Mutations in a Minibinder Against Ribosomal Silencing Factor RsfS

Target, ribosomal silencing factor RsfS from Bacteria: MNNLDIAKAIGKAAQDKKASRLVIQDLRNRSDICDYQVVCSASSDRQTQAICSSIEEYLKKNLQVRPIAIEGKQTGHWILIDYGSVIVHVFLEEIRDYYALEDLWSDADLVHLED

Starting binder, a minibinder of 65 residues: SRIEELKGLIEQLAQYIENAEEAREKALENGEDEEEVDEKYKRRKRYLLHMKRQAQEELEEEINQ

This is the structural model for those sequences.
Amino acid sequence: MNNLDIAKAIGKAAQDKKASRLVIQDLRNRSDICDYQVVCSASSDRQTQAICSSIEEYLKKNLQVRPIAIEGKQTGHWILIDYGSVIVHVFLEEIRDYYALEDLWSDADLVHLED
Amino acid sequence: SRIEELKGLIEQLAQYIENAEEAREKALENGEDEEEVDEKYKRRKRYLLHMKRQAQEELEEEINQ
Repeated sequence: MNNLDIAKAIGKAAQDKKASRLVIQDLRNRSDICDYQVVCSASSDRQTQAICSSIEEYLKKNLQVRPIAIEGKQTGHWILIDYGSVIVHVFLEEIRDYYALEDLWSDADLVHLED
Repeated sequence: SRIEELKGLIEQLAQYIENAEEAREKALENGEDEEEVDEKYKRRKRYLLHMKRQAQEELEEEINQ
């Protein structure tokens, strides 16, 4: 199982719970720390938590992959899910806009999910 | 303001970094193998530190405008 397959499965699970502004970034040529970064958003903390649970369940069931750690799930404002070489961010929309995190990641190549 | 936004981001990143170190310490106290524990936690800590450094550099630029 390669890290691209993991990143794409995360994206699909997030879309199943209506995540918005889903972005998958390929960091392999920019960082030796992680290969991919997945960022998405939701309108409520219940929805961010549901997206996180969807990702966990989908990857466990379909890929037999579990996260090393999950941060921020209790509040649902900014959830970080550590899958090793793939890092996931699930944000409340207003928190993502408040931090303007796109400025930190603007140089990365994008991975597109199949329609 | 952007300064307040960046300070909040830096604070949250600092909290996630502290959480990673606490998790590492607890894993070692529970007898987990040090090499396995470091593989799990040091990468995430470095990732978070890199983000925090970028946010701090942006904050300095905003203050000095």

The structures and binding effects described here, however plausible, are all computed; none has been measured.

Trial 1. The R2K, Q12L, L13Y, R43Q variant's predicted affinity for the target decreased sharply, so the starting binder remained the working design. In that design, R2 on the binder's first helix hydrogen-bonded through its side chain to the backbone of target Y98 and Y99. Q12 and L13, on the same helix, lay against target W78, and R43 on the second helix touched I33 and G84 in target loops. The model did not settle on a reliable placement for the variant, so the contacts cannot say which of the four changes did the harm.

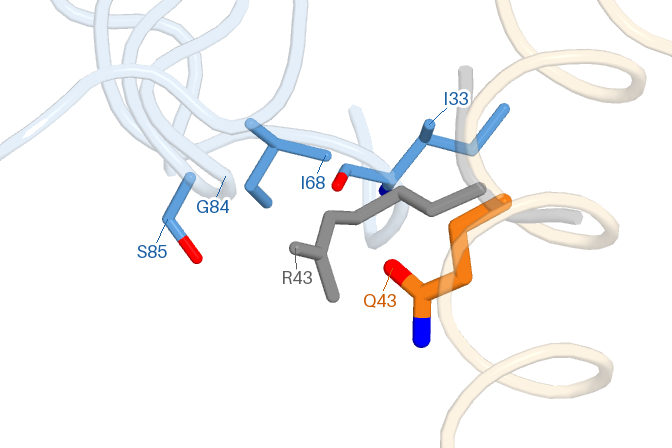
Binder mutation R43Q near target residues I33, I68, G84 and S85, with the old side chain gray, the new one orange and the target blue, laid onto the earlier design's pose. The close-ups each come from a single predicted structure, whose polar contacts are dashed; the text counts only contacts that most of the models share.

Trial 2. E5Y with L13W was predicted to be strongly unfavorable for binding, and neither mutation was kept. Both positions are on helix 1: E5 had rested against target Y98, and L13 against target W78. Each gave way to a much larger aromatic residue. Crowding is a possible reason, but the variant's placement was again too uncertain to show what the new rings touched.

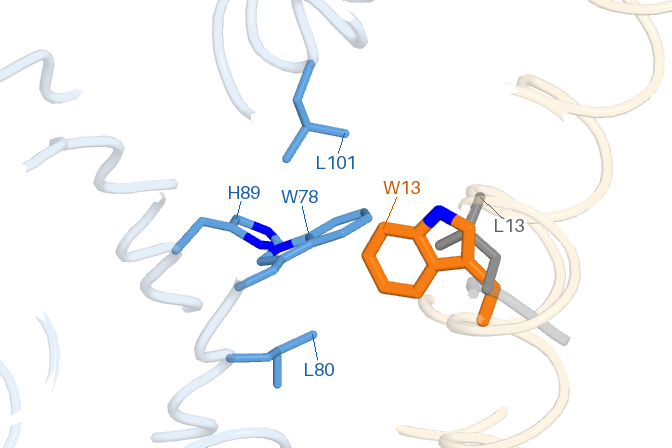
Binder mutation L13W near target residues W78, L80, H89 and L101.

Trial 3. Think of E5D, R43F and L48A together as a large predicted downgrade to binding; the working design stood. E5D kept the negative charge beside target Y98 but shortened the side chain. R43F exchanged a long, charged residue near I33 and G84 for an aromatic one, and L48A trimmed a helix 2 leucine that had only grazed target L80. With no dependable pose for the variant, the loss cannot be assigned to any one of them.

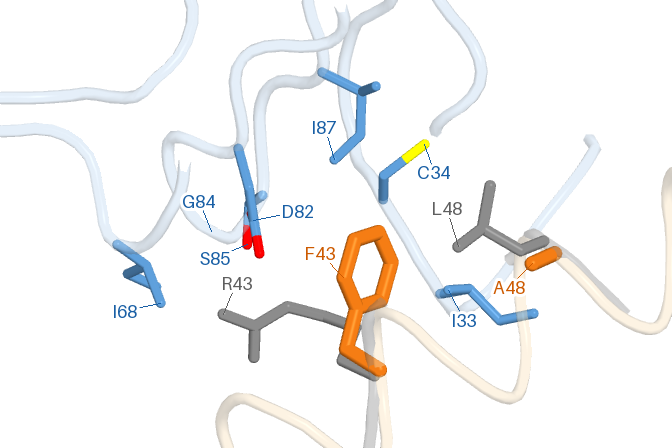
Binder mutations R43F and L48A near target residues I33, C34, I68, D82, G84, S85 and I87, laid onto the earlier design's pose.

Trial 4. The outcome of G8Q with Y16W was a predicted gain in binding to the target, and both mutations entered the working design. On helix 1, G8 had made only slight contact with target Y99, whereas Q8 hydrogen-bonded to Y98 and lay against it. Y16 had touched target E71, W78 and L80 and hydrogen-bonded to the backbone of W78. W16 kept the three packing contacts but not that bond, and the binder's L13 drew away from W78. The added contact at Q8 may have helped, though the pair was not separated.

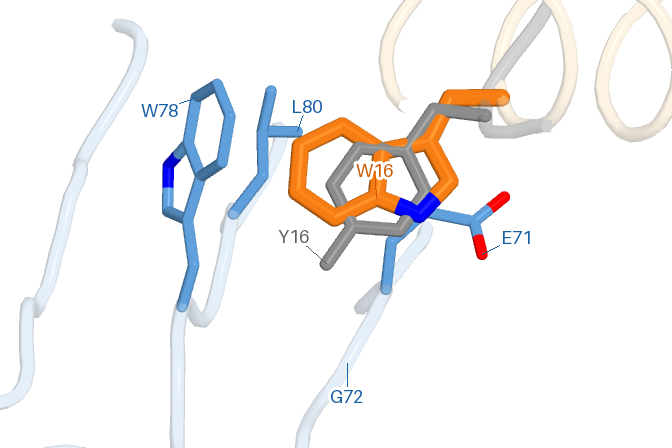
Binder mutation Y16W near target residues E71, G72, W78 and L80.

Trial 5. The R44K, R46L variant's affinity for the target was predicted to decrease greatly, and the working design was retained. Both residues are on helix 2. R44 had paired its positive charge with target D82; K44 still lay against D82 but formed its salt bridge with E71 instead. At position 46, leucine held the same contact with target I33 that arginine had made. With so much preserved, the listed contacts do not account for the size of the drop.

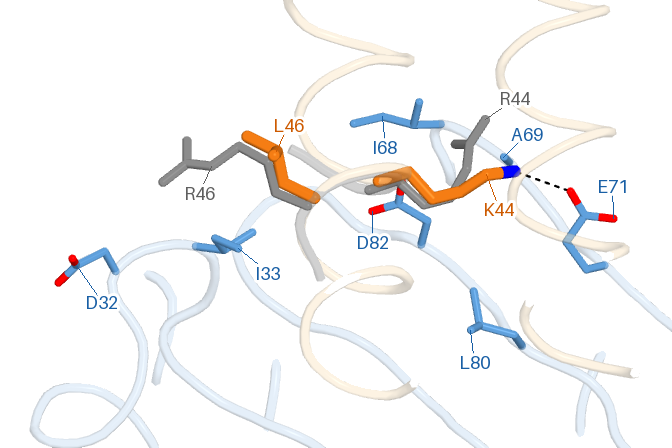
Binder mutations R44K and R46L near target residues D32, I33, I68, A69, E71, L80 and D82.

Trial 6. E5W, R43L and R46V were, in combination, predicted to be strongly unfavorable for binding, and none was carried forward. W5 reached more of the target than E5 had, touching I95 and Y99 as well as Y98. L43 moved from G84 to I33, and V46 stayed on I33. The binder's L13 and Y47 also gained contacts, with W78 and I33 respectively, but Q8 lost both its hydrogen bond to Y98 and its packing there. The bulky tryptophan may have displaced Q8, although that alone need not explain so large a loss.

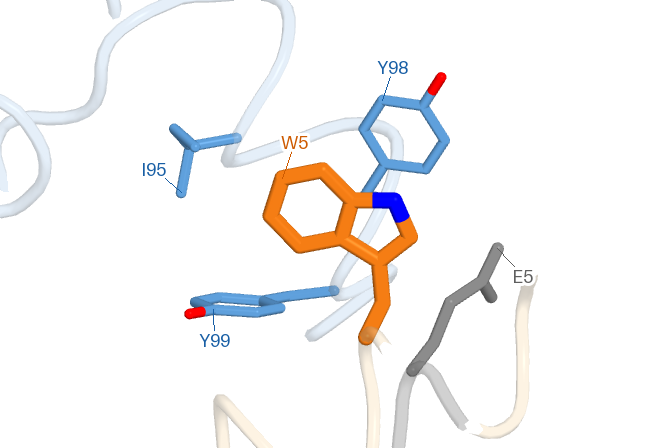
Binder mutation E5W near target residues I95, Y98 and Y99.

Trial 7. Think of N19S, K40R and R43K as a set predicted to be a large downgrade to binding; the working design did not change. N19, on helix 1, had both hydrogen-bonded to target E71 and packed on it, and the smaller S19 kept only the bond. On helix 2, R40 held K40's place against target I68, while K43 exchanged contact with G84 for a hydrogen bond to S85. These are modest shifts, and they leave the severity of the result unexplained.

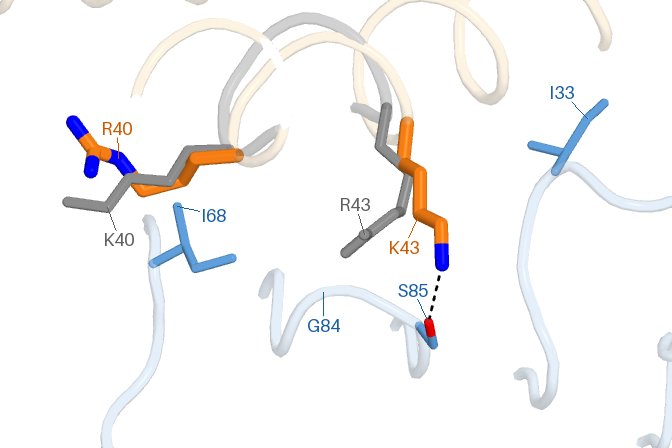
Binder mutations R43K and K40R near target residues I33, I68, G84 and S85.

Trial 8. The outcome of L9I, L13M and R46Y was no real predicted change in binding to the target, and the working design was left as it was. I9 kept L9's contacts with target Y99 and L101 but gave up W78, which M13 now covered more firmly than L13 had. Y46 remained on I33 and added a hydrogen bond to target D32. One hydrophobic residue taking up W78 as another left it may be why the balance held.

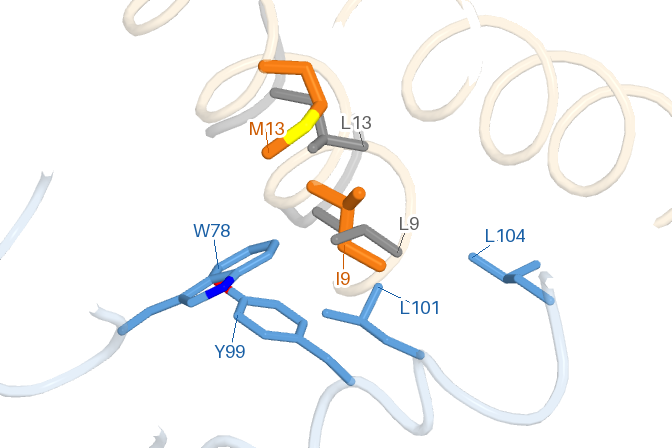
Binder mutations L9I and L13M near target residues W78, Y99, L101 and L104.

Trial 9. The Q8G, W16F, M51L variant's predicted affinity for the target was maintained, and the three mutations were not adopted. G8 gave up Q8's hydrogen bond and packing at target Y98. F16 touched the same three target residues as W16: E71, W78 and L80. On helix 2, M51 had spanned W78, H89 and W105, while L51 kept only W105. Phenylalanine's aromatic ring probably served much as tryptophan's did, though offsetting effects among the three cannot be excluded.

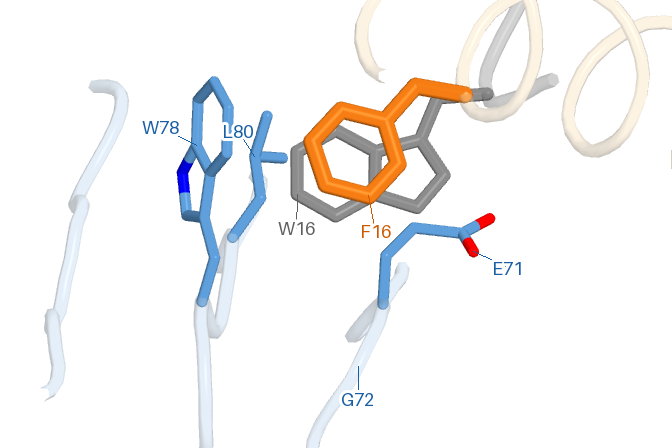
Binder mutation W16F near target residues E71, G72, W78 and L80.

Trial 10. E5D with R44Q was predicted to be strongly unfavorable for binding, and the working design was kept. D5 still lay against target Y98. The clearer change was at position 44, where arginine had packed on target D82 and formed a salt bridge with it; Q44 made only faint contact with I68, A69 and D82. Glutamine supplied neither a charge for D82 nor firm packing, a likely part of the loss. New contacts from the binder's L13, Y47 and H50 did not make up for it.

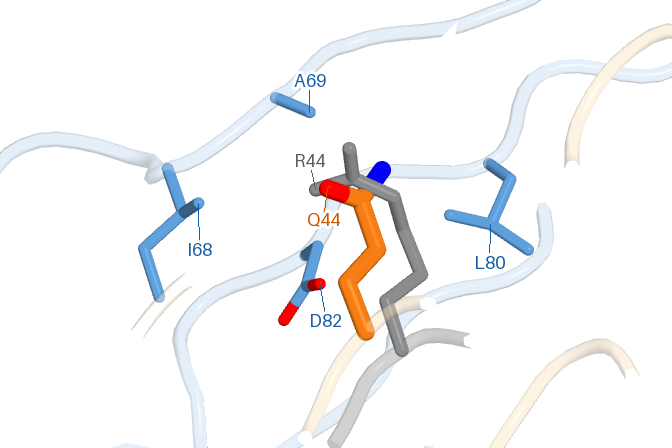
Binder mutation R44Q near target residues I68, A69, L80 and D82.

Trial 11. Think of L9M, Q12D and Q54Y together as a predicted upgrade to binding; all three joined the working design. M9 stayed on target W78 and Y99, with its own backbone now hydrogen-bonded to Y99, and D12 remained against W78. Near the end of helix 2, Q54 had bonded to the backbone of target L104. Y54 bonded instead to the backbone of Y99 and A100 and packed on L104. Tyrosine's combination of a broad ring and a polar hydroxyl plausibly suits this spot, even though Q8 lost its contacts with Y98.

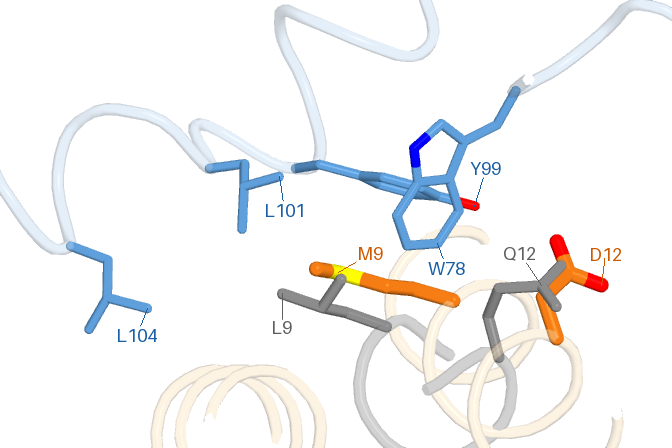
Binder mutations L9M and Q12D near target residues W78, Y99, L101 and L104.

Trial 12. The outcome of R2Y, M9Y, W16F and N19E was a large predicted loss of binding to the target, and the working design was unaltered. Y2 found no lasting contact where R2 had held Y98, and Y9 kept W78 but not Y99. F16 again matched W16's contacts. N19 had hydrogen-bonded to target E71, whereas E19 placed a second negative charge close to it. That repulsion is a probable contributor, alongside the loss of Y54's hydrogen bonds to the target backbone.

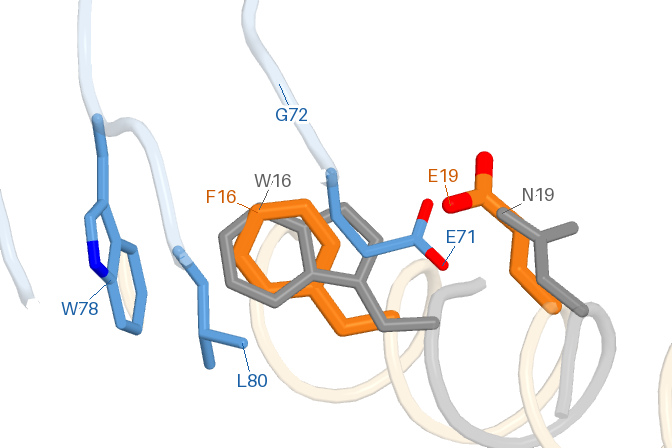
Binder mutations W16F and N19E near target residues E71, G72, W78 and L80.

Trial 13. The E5A, R44L variant's predicted affinity for the target increased, and both mutations were carried into the working design. The small A5 lay against target Y98 and also Y99. L44 still packed on D82 but gave up arginine's salt bridge. The neighboring binder residue R43 now formed a salt bridge with D82, and Y41 came to rest on target I68. R43 may have made good the charge pairing lost at position 44, leaving leucine free to pack.

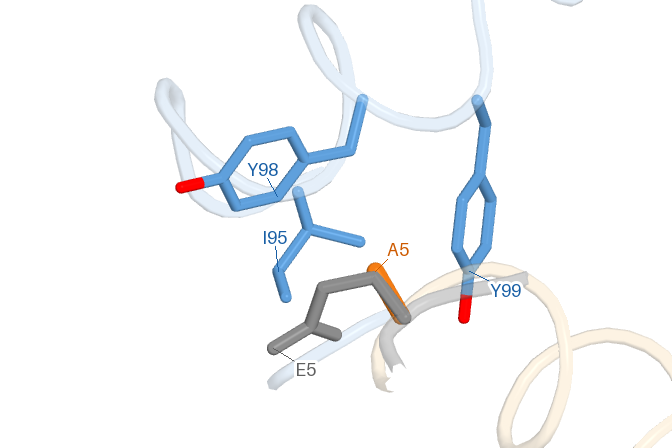
Binder mutation E5A near target residues I95, Y98 and Y99.

Trial 14. L13I, D38L, H50L and M51I were, as a group, predicted to be favorable for binding, and all four became part of the working design. I13 kept L13's contact with target W78. L38, like D38, touched nothing steadily. H50 had packed on target L104 and W105; L50 packed on I33 and W105. I51 held W78 and L101 but left H89. Hydrophobic side chains at 50 and 51 suit these largely nonpolar neighbors, which may underlie the gain. Binder Y47 also reached L80, and Y54 reached A100.

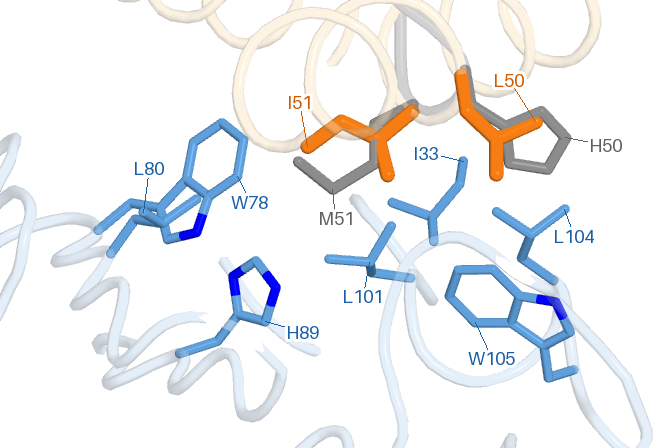
Binder mutations M51I and H50L near target residues I33, W78, L80, H89, L101, L104 and W105.

Trial 15. Think of R43E with R46T as a predicted downgrade to binding, plain but not among the largest; the working design was kept. R43 had packed on target I33, which E43 hardly met. R46 had packed on I33 too, while pairing its charge with target D32; T46 kept the packing alone. The lost charge pairing at D32 is a likely reason, though the two mutations were not tested apart. Binder Y47 also lost its contact with L80.

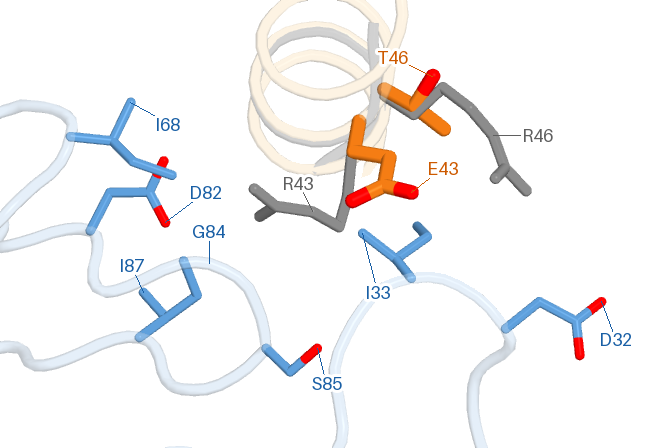
Binder mutations R43E and R46T near target residues D32, I33, I68, D82, G84, S85 and I87.

Trial 16. The outcome of D12S, L48T and Y54F was a large predicted loss of binding to the target, so the working design was retained. S12 stayed against target W78, and T48 lost the faint contact L48 had made with L80. F54 kept Y54's packing on A100, L101 and L104 but, lacking a hydroxyl, could not hydrogen-bond to the backbone of Y99 and A100. Those missing bonds probably mattered, although A5 also lost its contact with Y99.

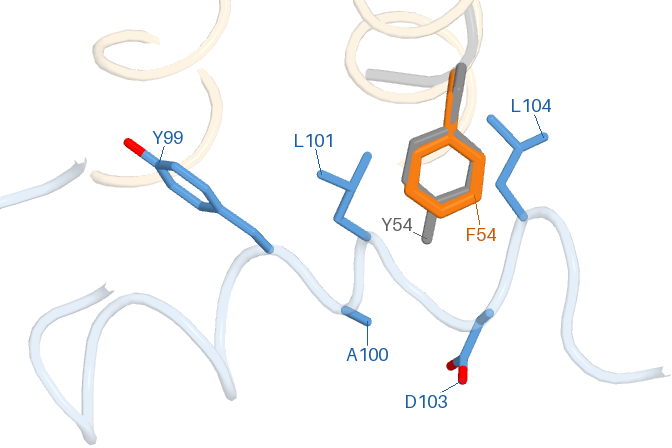
Binder mutation Y54F near target residues Y99, A100, L101, D103 and L104.

Trial 17. The Y47N, I51V variant's affinity for the target was predicted to decrease greatly, and neither mutation was adopted. Y47, in the middle of helix 2, had packed on target I33, C34, L80, I87, H89 and W105 and hydrogen-bonded to Q37 and H89. N47 retained none of this, making only a hydrogen bond to D82. V51 made just glancing contact with I33, L101 and L104. Asparagine is too small and polar to replace tyrosine's broad aromatic surface, probably a major part of the loss.

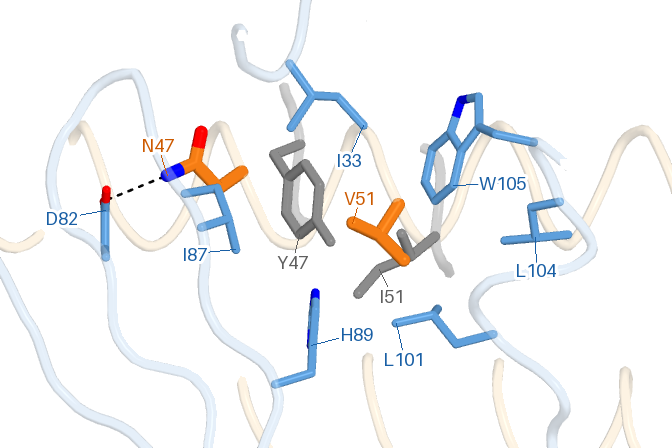
Binder mutations Y47N and I51V near target residues I33, D82, I87, H89, L101, L104 and W105.

Trial 18. R43P, L44M and I51V were together predicted to be unfavorable for binding, and the working design stood. P43 barely met target I33. M44 kept D82 and added L80, while V51 kept L101 but lost W78. Binder residues Y47, L50 and Y54 each lost a contact as well, with L80, I33 and A100 respectively. Proline tends to disrupt helices, which could explain losses spread along helix 2, but the other two mutations may have contributed.

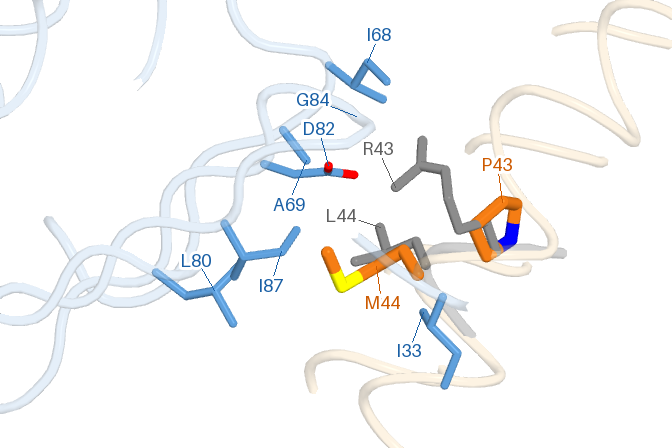
Binder mutations L44M and R43P near target residues I33, I68, A69, L80, D82, G84 and I87.

The best design overall is the one reached in trial 14, predicted to bind far better than the starting binder: SRIEALKQMIEDIAQWIENAEEAREKALENGEDEEEVLEKYKRLKRYLLLIKRYAQEELEEEINQ

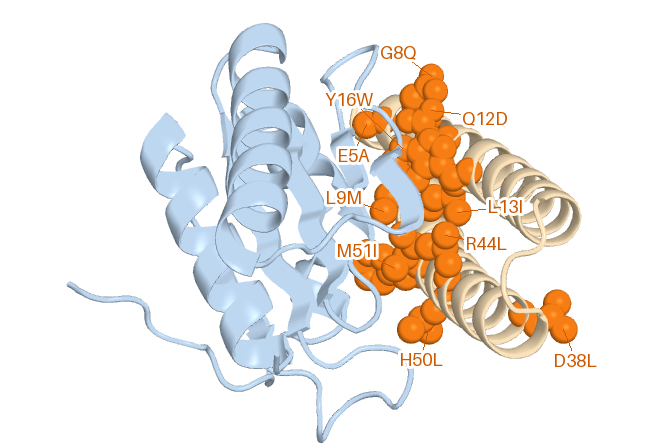
The whole final complex, with the target pale blue, the binder pale orange and the side chains that differ from the start shown as orange spheres.

What this target wants from a binder

The predictions favor two helices with different duties. On helix 2, Y47 is the broadest anchor: a large aromatic residue that also hydrogen-bonds, set among I33, L80, I87, H89 and W105 of the target. Y54 likewise pairs packing with hydrogen bonds to the target backbone, and phenylalanine there came with a large loss. Positions 50 and 51 favor hydrophobic side chains; valine at 51 appeared only in losing combinations.

On helix 1, position 16 wants an aromatic residue against W78 and L80, with tryptophan and phenylalanine seemingly close. Positions 9 and 13 suit flexible or branched hydrophobic residues, while aromatic replacements there accompanied losses. Small alanine fits position 5 beside Y98 and Y99. R2 and N19 are best left alone.

Charge needs care. The target presents E71, D32 and D82, so an acid at position 19 is a poor prospect, and R46 is worth keeping for D32, though tyrosine was tolerated. Every replacement of R43 came in a losing set. At position 44, leucine did well, whereas glutamine and lysine did not. Most of these mutations were tested in company, so the lessons for single positions remain provisional.